Researcher: At the centre of this site on the target, competence protein ComK from an unclassified Ammoniphilus, sits an aspartate with greasy and aromatic residues around it. The binder is a nanobody. Here are the two sequences; the target's may be only one domain of the protein.

Target: MAAEPILVKDRGEATRLILFDEEKILPYTTHRFVNQLFQLFFLDLVSIQQYVQERISKKQLLPIPISPQQVIFPLRKQSHDELRTRGFLWVMHRQIDQVSSFRAKMNHSEIVLLNGQRILVPYTARFVQQQIRDSYYIEFCFQHTPLQFPQSLRPSLSGQAIAAAPTELQVELLRIAESIRKYASR
Starting nanobody: DVQLVESGGGLVQPGGSLRLSCAASGRTLSIYAVGWFRQAPGKAREFVVAISASGITKDAVSLEGRFTISRDNAKNTVYLQINSLRPEDTAVYYCASGRVFFRRLLQNPGAYSYWGQGTLVTVSS

Predicted complex (target, then binder):
């Protein structure tokens, strides 16, 4: 999974959602998408963020474990010269094939996903590699703590925090969340 | 070390109300889940109500919304408001805190690392 902020004419900021087998344009921001995803997985984000901060000693761009094998981490998405999109790019660490410097732009790198799709980001390859290492470390910590694993944690609309999403969008979000959960085997 | 101290228990008449307090020392409660559990004599401990670190509450459906949890971060204290008290609410009430990543686990006593010693609530005419 990767969720990329994009601009859509006459609509404003939207989400380009990249899944293993498909791509979708969602009519809302990556922030709204990820927030709803967290609710579908019943995350207590305050508890998780505090845990992550204690382990990797940073305050921003925190990797978020959503399951024992699935961690997503944010990167700023800057278009040319300014922040036209306000949302973050969100990438699942285990869906990244490689990261390489993008020679045509200073301090840029290209993320290549396992499905072959490419994402240009305004960070050095070294910086992105560190975010990936942090994500793998958090995955390890999350799997090896005395915390309860959500063995029966299927995404569910009974999460109650999705009151702002329309009914049709709620069903689609649940389908997307189930697709993301299936990537745990990767 | 984290220590939790419950207070506010006592004897009340049926239909009355009571407010229990859980004061913490050694760590702030604002970043932890806090749960209230109770145990009547000769019975298993049961879940009453909890509040997650993000402020989402969960209560036991069988208690019909008579139990409300709130948090005062400035006092590092969590409260349990009990309304419409019944004789079957007679129990020792325990406060517990822990790092709970998933809201589905708020009712699970195994999710909580620290427990108070309890405060007795007796409902009798």
């Amino acid at each position: 999974m990767a969720a990329e902020p994009i601009l859509v004419k006459d609509r404003g900021e939207a989400t380009r959602l990249i899944l293993f087998d498909e791509e979708k344009i969602l009519p809302y921001t990556t922030h709204r998408f990820v927030n709803q995803l967290f609710q579908l997985f019943f995350l207590d984000l305050v508890s998780i963020q505090q845990y992550v901060q204690e382990r990797i000693s940073k305050k921003q761009l925190l990797p978020i474990p959503i399951s024992p094998q699935q961690v997503i981490f944010p990167l700023r998405k800057q278009s040319h010269d300014e922040l036209r999109t306000r949302g973050f790019l969100w990438v699942m660490h285990r869906q990244i094939d490689q990261v390489s410097s993008f020679r045509a732009k200073m301090n840029h790198s290209e993320i290549v996903l396992l499905n072959g799709q490419r994402i240009l980001v305004p960070y050095t390859a070294r910086f992105v590699q560190q975010q990936i290492r942090d994500s793998y470390y958090i995955e390890f910590c999350f799997q090896h703590t005395p915390l309860q694993f959500p063995q029966s944690l299927r995404p569910s609309l009974s999460g109650q925090a999705i009151a702002a999403a329309p009914t049709e969008l709620q069903v689609e979000l649940l389908r997307i969340a189930e697709s993301i959960r299936k990537y745990a085997s990767r | 070390d984290v220590q939790l101290v419950e207070s506010g228990g006592g004897l009340v008449q049926p239909g009355g109300s009571l407010r229990l307090s859980c004061a913490a020392s050694g760590r702030t409660l604002s970043i932890y889940a806090v749960g209230w559990f109770r145990q009547a004599p000769g019975k298993a401990r049961e879940f009453v109500v909890a509040i997650s670190a993000s402020g989402i509450t969960k209560d036991a459906v069988s208690l019909e919304g008579r139990f409300t949890i709130s948090r005062d971060n400035a006092k590092n204290t969590v409260y349990l408001q009990i309304n419409s008290l019944r004789p079957e609410d007679t129990a020792v009430y325990y406060c517990a805190s822990g790092r709970v990543f998933f809201r589905r686990l708020l009712q699970n006593p195994g999710a909580y690392s620290y427990w108070g010693q309890g405060t007795l609530v007796t409902v009798s005419s």

Which parts of the nanobody meet that aspartate?

Modeller: It is Asp44 of the target, counting sequentially along the chain, as for the nanobody. In the starting model, CDR2 residues Ser52, Ala53 and Ser54 all hydrogen-bond to it, and the backbone of CDR3 residue Phe101 pairs with its backbone. The rest of CDR3, from Arg99 to Leu105, runs over the neighbouring surface. Everything here is computational, structures and outcomes alike: a prediction model judges each variant, and no assay has measured binding.

Researcher: Start with CDR3, Phe102 to Leu. The phenylalanine packs against target residues Leu43, Phe142, Pro150 and Leu153. Would this replacement help or hurt the interaction with the target?

Modeller: Hurt, according to the prediction, so the starting design remains the reference. The model finds no placement it trusts, which leaves no new contacts to read. Leucine is greasy too, but it is smaller and lacks the aromatic ring; that may matter here, though the contacts cannot confirm it.

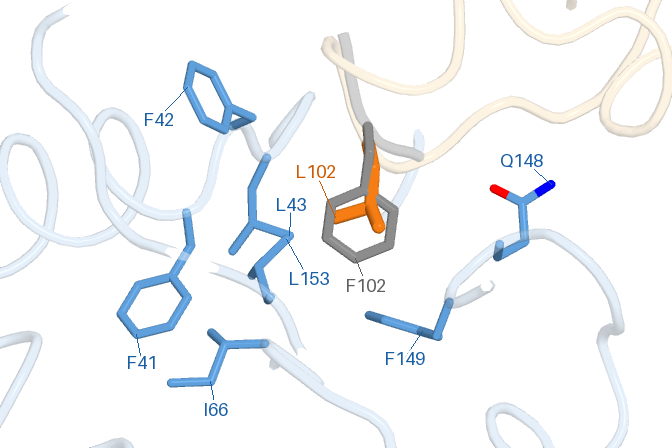
Phe102 to Leu, with the old side chain in gray, the new one in orange and target residues including Leu43, Phe149 and Leu153 in blue. Throughout, dashed lines are the polar contacts of just the one model drawn; the discussion ignores those that don't recur across predictions.

Researcher: Next door, Phe101 packs on the target's Ser47, Ile48, Tyr51, Phe142 and Leu147, besides its backbone pairing with Asp44. Is Phe101 to Thr likely to strengthen binding?

Modeller: No, it probably weakens it, and by a large margin. The reference stays unchanged. The variant has no reliable predicted pose. A likely reason is that threonine puts a small, partly polar side chain where a large greasy one was.

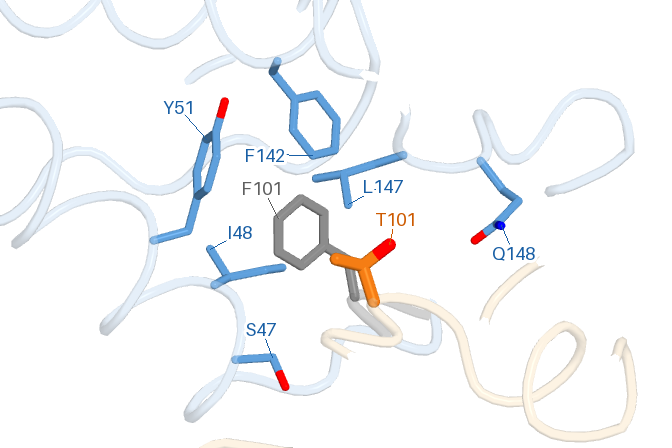
Phe101 to Thr, laid onto the earlier design's pose, with target residues Ile48, Tyr51, Phe142 and Leu147.

Researcher: Back to position 102, where phenylalanine still touches Leu43, Phe142, Pro150 and Leu153. Characterise the binding outcome of Phe102 to Tyr.

Modeller: Improved binding, as predicted, so this variant becomes the reference. Tyr102 keeps all four packing partners, adds Phe149, and its side chain hydrogen-bonds to the backbone of the target's Ile66. Tyrosine probably suits the spot because it keeps the aromatic ring and adds a polar group that finds a partner.

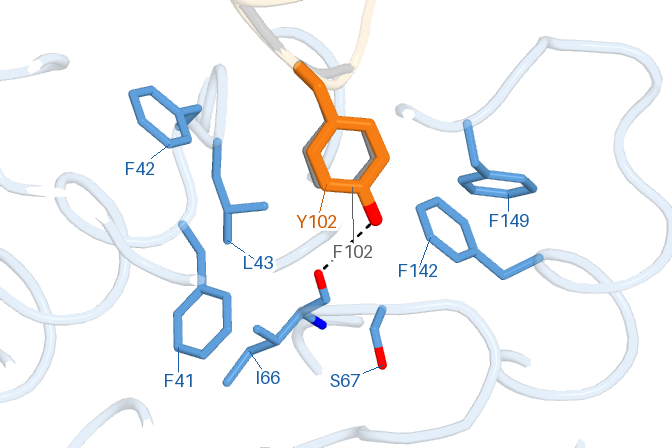
Phe102 to Tyr, with target residues Leu43, Ile66, Phe142 and Phe149.

Researcher: Now CDR2. Ser54 hydrogen-bonds to Asp44 through both its backbone and its side chain, and packs on Val46. Does Ser54 to Phe compromise recognition of the target?

Modeller: Yes, recognition is predicted to be severely compromised, and the Tyr102 design stays the reference. No dependable pose emerges. Phenylalanine is much bulkier than serine and cannot offer Asp44 a side-chain hydrogen bond, so either size or lost polarity could be to blame.

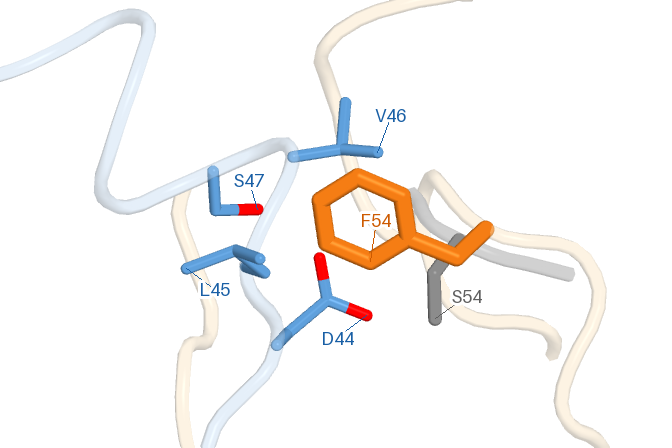
Ser54 to Phe, laid onto the earlier design's pose, with target residues Asp44, Val46 and Ser47.

Researcher: Arg103, in CDR3, uses its side chain to hydrogen-bond to the backbone of target residues Gln39 and Leu43. It also packs on Phe42 and pairs with it backbone to backbone. What is the expected binding outcome of Arg103 to Tyr?

Modeller: Probably improved binding. The new reference therefore carries both Tyr102 and Tyr103. The side-chain bond to Gln39's backbone and the pairing with Phe42 remain; the bond to Leu43 gives way to packing on that residue. An aromatic side chain plausibly suits this greasy patch better than a charged one.

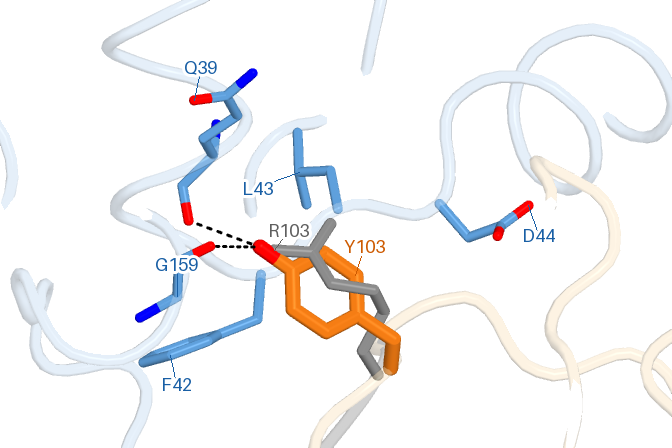
Arg103 to Tyr, with target residues Gln39, Phe42, Leu43 and Asp44.

Researcher: At the far end of the loop, Leu105 packs on the target's Gln148, Phe149 and Pro150. Would Leu105 to Pro help or hurt the interaction with the target?

Modeller: Hurt, and badly, in the model's estimate. The reference is kept. The pose is too uncertain to show what proline would touch. Proline is greasy as well, so its stiffer backbone is one possible culprit.

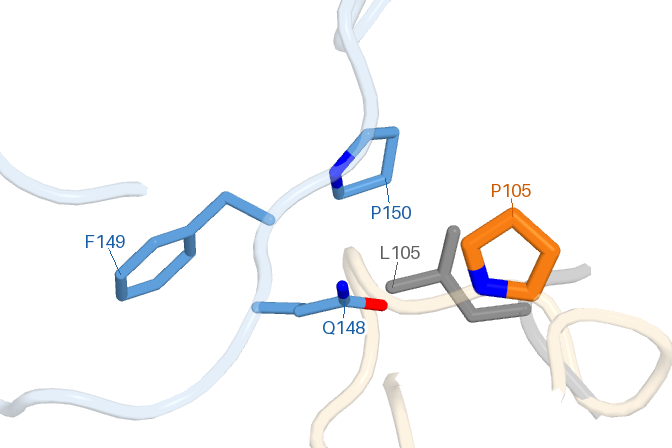
Leu105 to Pro, laid onto the earlier design's pose, with target residues Gln148, Phe149 and Pro150.

Researcher: Ala53 in CDR2 makes a backbone hydrogen bond to Asp44 and packs on Val46. Is Ala53 to Leu likely to strengthen binding?

Modeller: No, it probably weakens it a great deal, so alanine stays in the reference. Yet Leu53 keeps both contacts and adds packing on Ser47. The losses are elsewhere: Ile31 no longer packs on Gln50, and Val100 loses its backbone hydrogen bond to Ser47. Leucine's extra size may disturb the neighbouring loops.

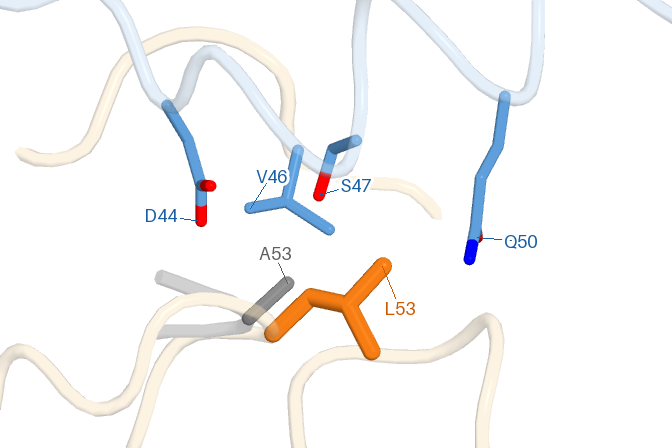
Ala53 to Leu, with target residues Asp44, Val46, Ser47 and Gln50.

Researcher: Tyr103 now packs on Phe42 and Leu43, with a side-chain hydrogen bond to Gln39's backbone and its own backbone paired with Phe42. Characterise the binding outcome of Tyr103 to Gly.

Modeller: Strongly impaired binding, by prediction, and Tyr103 stays in the reference. The model cannot place this variant with confidence. Glycine has no side chain, so it can supply neither the packing nor the bond to Gln39; that probably accounts for much of the loss.

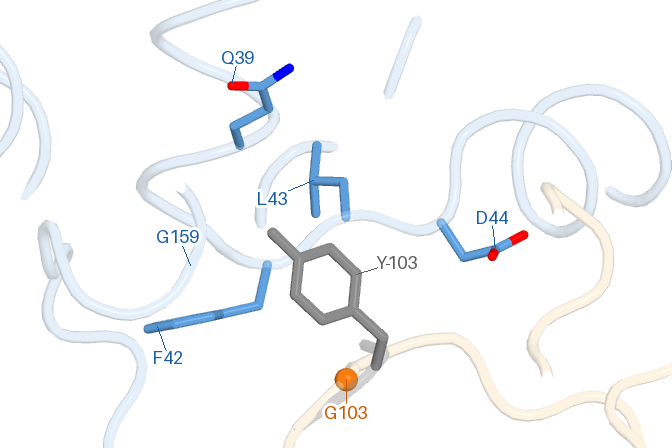
Tyr103 to Gly, laid onto the earlier design's pose, with target residues Gln39, Phe42 and Leu43.

Researcher: Phe101 still sits among Ser47, Ile48, Tyr51, Phe142 and Leu147, its backbone paired with Asp44. Does Phe101 to Asn compromise recognition of the target?

Modeller: Yes, recognition is expected to be heavily compromised, and the reference does not change. Again there is no trustworthy pose. Asparagine is polar, and a mostly greasy pocket likely repays it poorly.

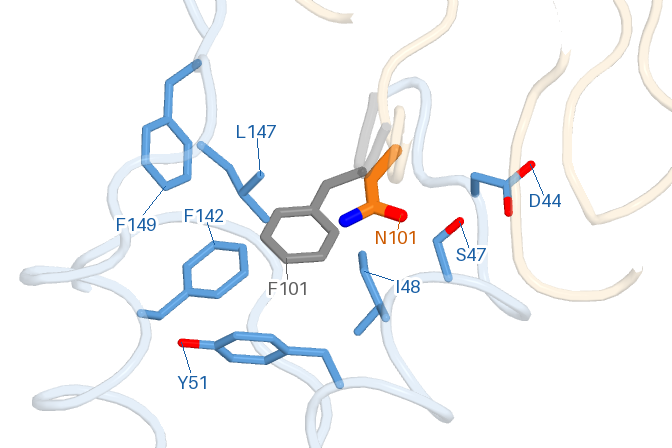
Phe101 to Asn, laid onto the earlier design's pose, with target residues Asp44, Ile48, Phe142 and Leu147.

Researcher: Histidine at least has an aromatic ring. With the same Phe101 contacts at stake, what is the expected binding outcome of Phe101 to His?

Modeller: Probably much diminished binding; phenylalanine stays in the reference. No pose is firm enough to yield contacts. The ring alone does not seem to be enough, perhaps because histidine's is polar.

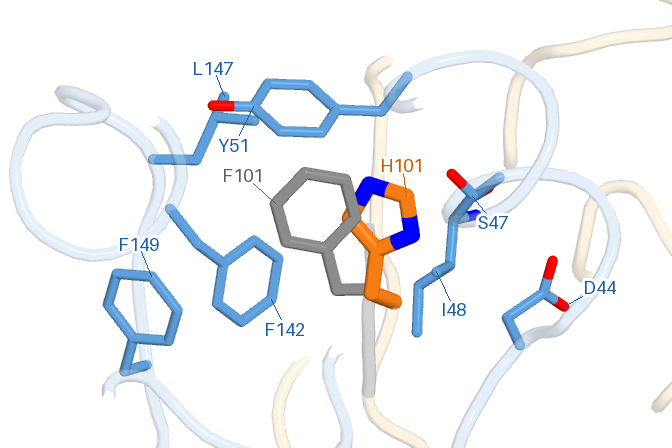
Phe101 to His, laid onto the earlier design's pose, with target residues Ile48, Tyr51, Phe142 and Leu147.

Researcher: Tyr102 packs on Leu43, Phe142, Phe149, Pro150 and Leu153, and its side chain bonds to Ile66's backbone. Would Tyr102 to Gln help or hurt the interaction with the target?

Modeller: Neither, really, on the prediction; the reference keeps tyrosine. Gln102 packs only on Phe149 and Leu153, and Val100 loses its backbone bond to Ser47. In exchange, Phe101 gains packing on Phe149 and a backbone pairing with Gln148. Those gains may offset the losses.

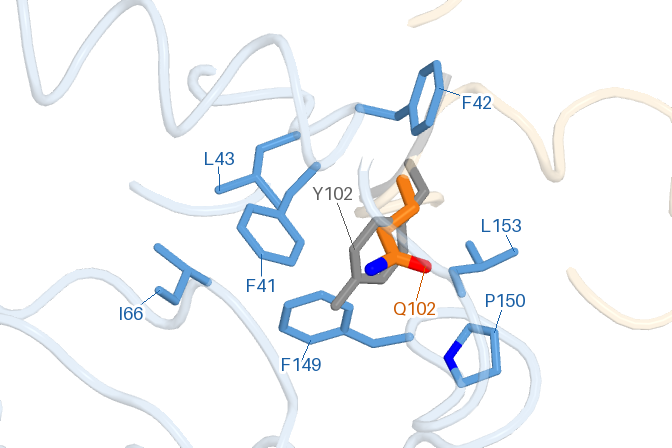
Tyr102 to Gln, with target residues Leu43, Ile66, Phe149 and Leu153.

Researcher: Ser54 has its two kinds of hydrogen bond to Asp44, plus packing on Val46. Is Ser54 to Asp likely to strengthen binding?

Modeller: No, it probably weakens it sharply, and serine stays in the reference. The predicted pose is unreliable. This replacement sets a negative charge beside the target's own negative Asp44, so repulsion is the likely reason.

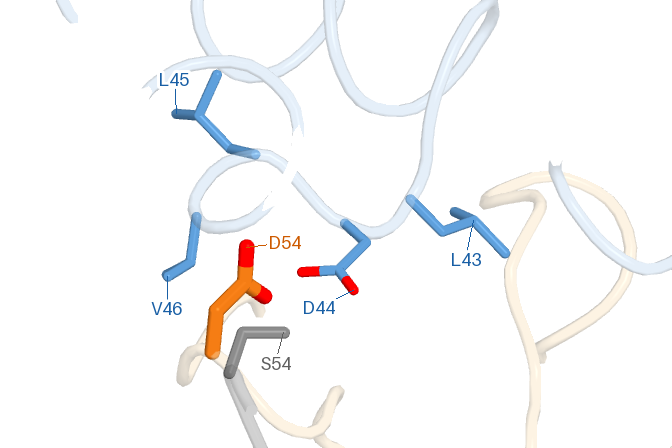
Ser54 to Asp, laid onto the earlier design's pose, with target residues Leu43, Asp44 and Val46.

Researcher: Ala53 has its backbone bond to Asp44 and its packing on Val46. Serine is only slightly larger. Characterise the binding outcome of Ala53 to Ser.

Modeller: Severely impaired binding, as modelled, so the reference keeps alanine. Ser53 retains both contacts and even adds a side-chain hydrogen bond to Asp44. The one recorded loss is Leu105's packing on Gln148. These contacts do not explain so large a drop.

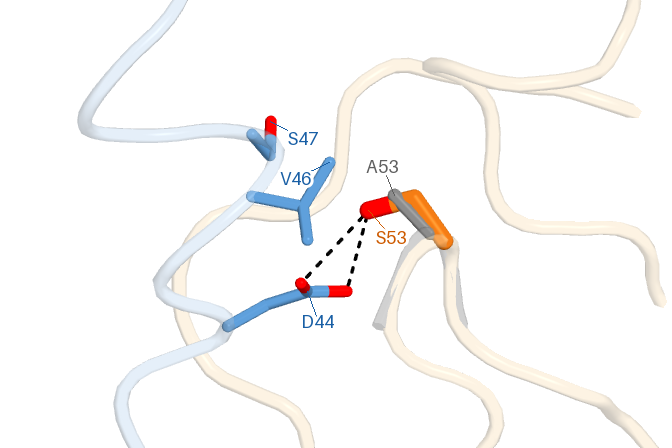
Ala53 to Ser, with target residues Asp44, Val46 and Ser47.

Researcher: Leucine at 102 again, now replacing tyrosine and its contacts with Leu43, Phe142, Phe149, Pro150, Leu153 and Ile66's backbone. Does Tyr102 to Leu compromise recognition of the target?

Modeller: No, recognition is predicted to be essentially unaffected, and the reference stays as it is. Leu102 packs on Leu43, Phe149 and Leu153. Phe101 gains packing on Phe149, while Ala53 loses its backbone bond to Asp44. Leucine looked worse against Phe102, when position 103 was still arginine; the changed surroundings may matter, but nothing isolates that.

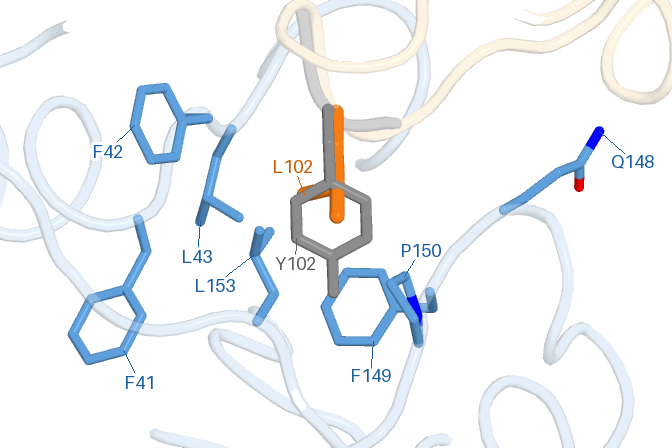
Tyr102 to Leu, with target residues Leu43, Phe149, Pro150 and Leu153.

Researcher: One more at 101, where phenylalanine packs on Ser47, Ile48, Tyr51, Phe142 and Leu147 and pairs with Asp44. What is the expected binding outcome of Phe101 to Ile?

Modeller: Probably improved binding, and this variant becomes the reference. Ile101 keeps the backbone pairing and all the packing except that on Tyr51; Ala53 loses its backbone bond to Asp44. Isoleucine resembles threonine in shape but is fully greasy, which suggests that this pocket rewards greasiness and does not require a ring.

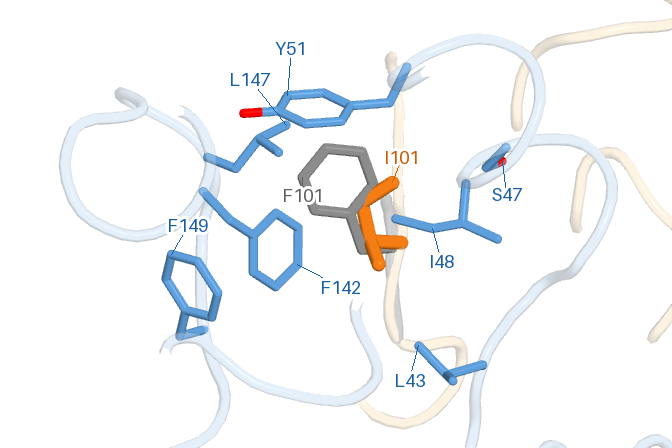
Phe101 to Ile, with target residues Ser47, Ile48, Tyr51, Phe142 and Leu147.

Researcher: Where does that leave the design?

Modeller: The best design overall is this last reference, with Ile101, Tyr102 and Tyr103. It is predicted to bind far better than the start, with a confident interface.

Final nanobody: DVQLVESGGGLVQPGGSLRLSCAASGRTLSIYAVGWFRQAPGKAREFVVAISASGITKDAVSLEGRFTISRDNAKNTVYLQINSLRPEDTAVYYCASGRVIYYRLLQNPGAYSYWGQGTLVTVSS

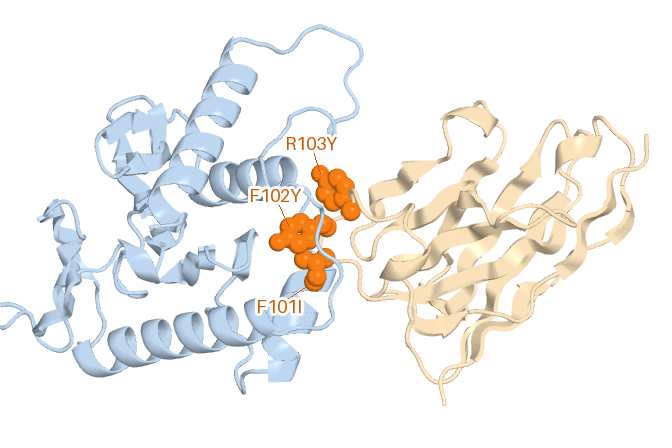
The whole final complex, with the target in pale blue, the binder in pale orange and the side chains that differ from the start as orange spheres.

Researcher: So what does this target want from a binder?

Modeller: The predictions favor a greasy CDR3 core flanked by a small, precise CDR2. At 101, facing Ile48, Phe142 and Leu147, use a greasy side chain: isoleucine does better than phenylalanine, while threonine, asparagine and histidine all fare far worse. At 103, tyrosine suits Phe42 and Leu43 better than arginine does, and glycine is to be avoided.

Position 102 is more forgiving. Tyrosine improves on phenylalanine, but once Tyr103 is present, glutamine and leucine do about as well as tyrosine. At 105, keep leucine and avoid proline.

Around Asp44, keep Ser54, avoiding both bulky phenylalanine and negatively charged aspartate. Keep Ala53 too: leucine and even serine look much worse there, and the serine result remains unexplained. An added contact is therefore no guarantee of a better predicted binder. Arg99, which forms a salt bridge with the target's Glu54, is never varied, so its importance remains open.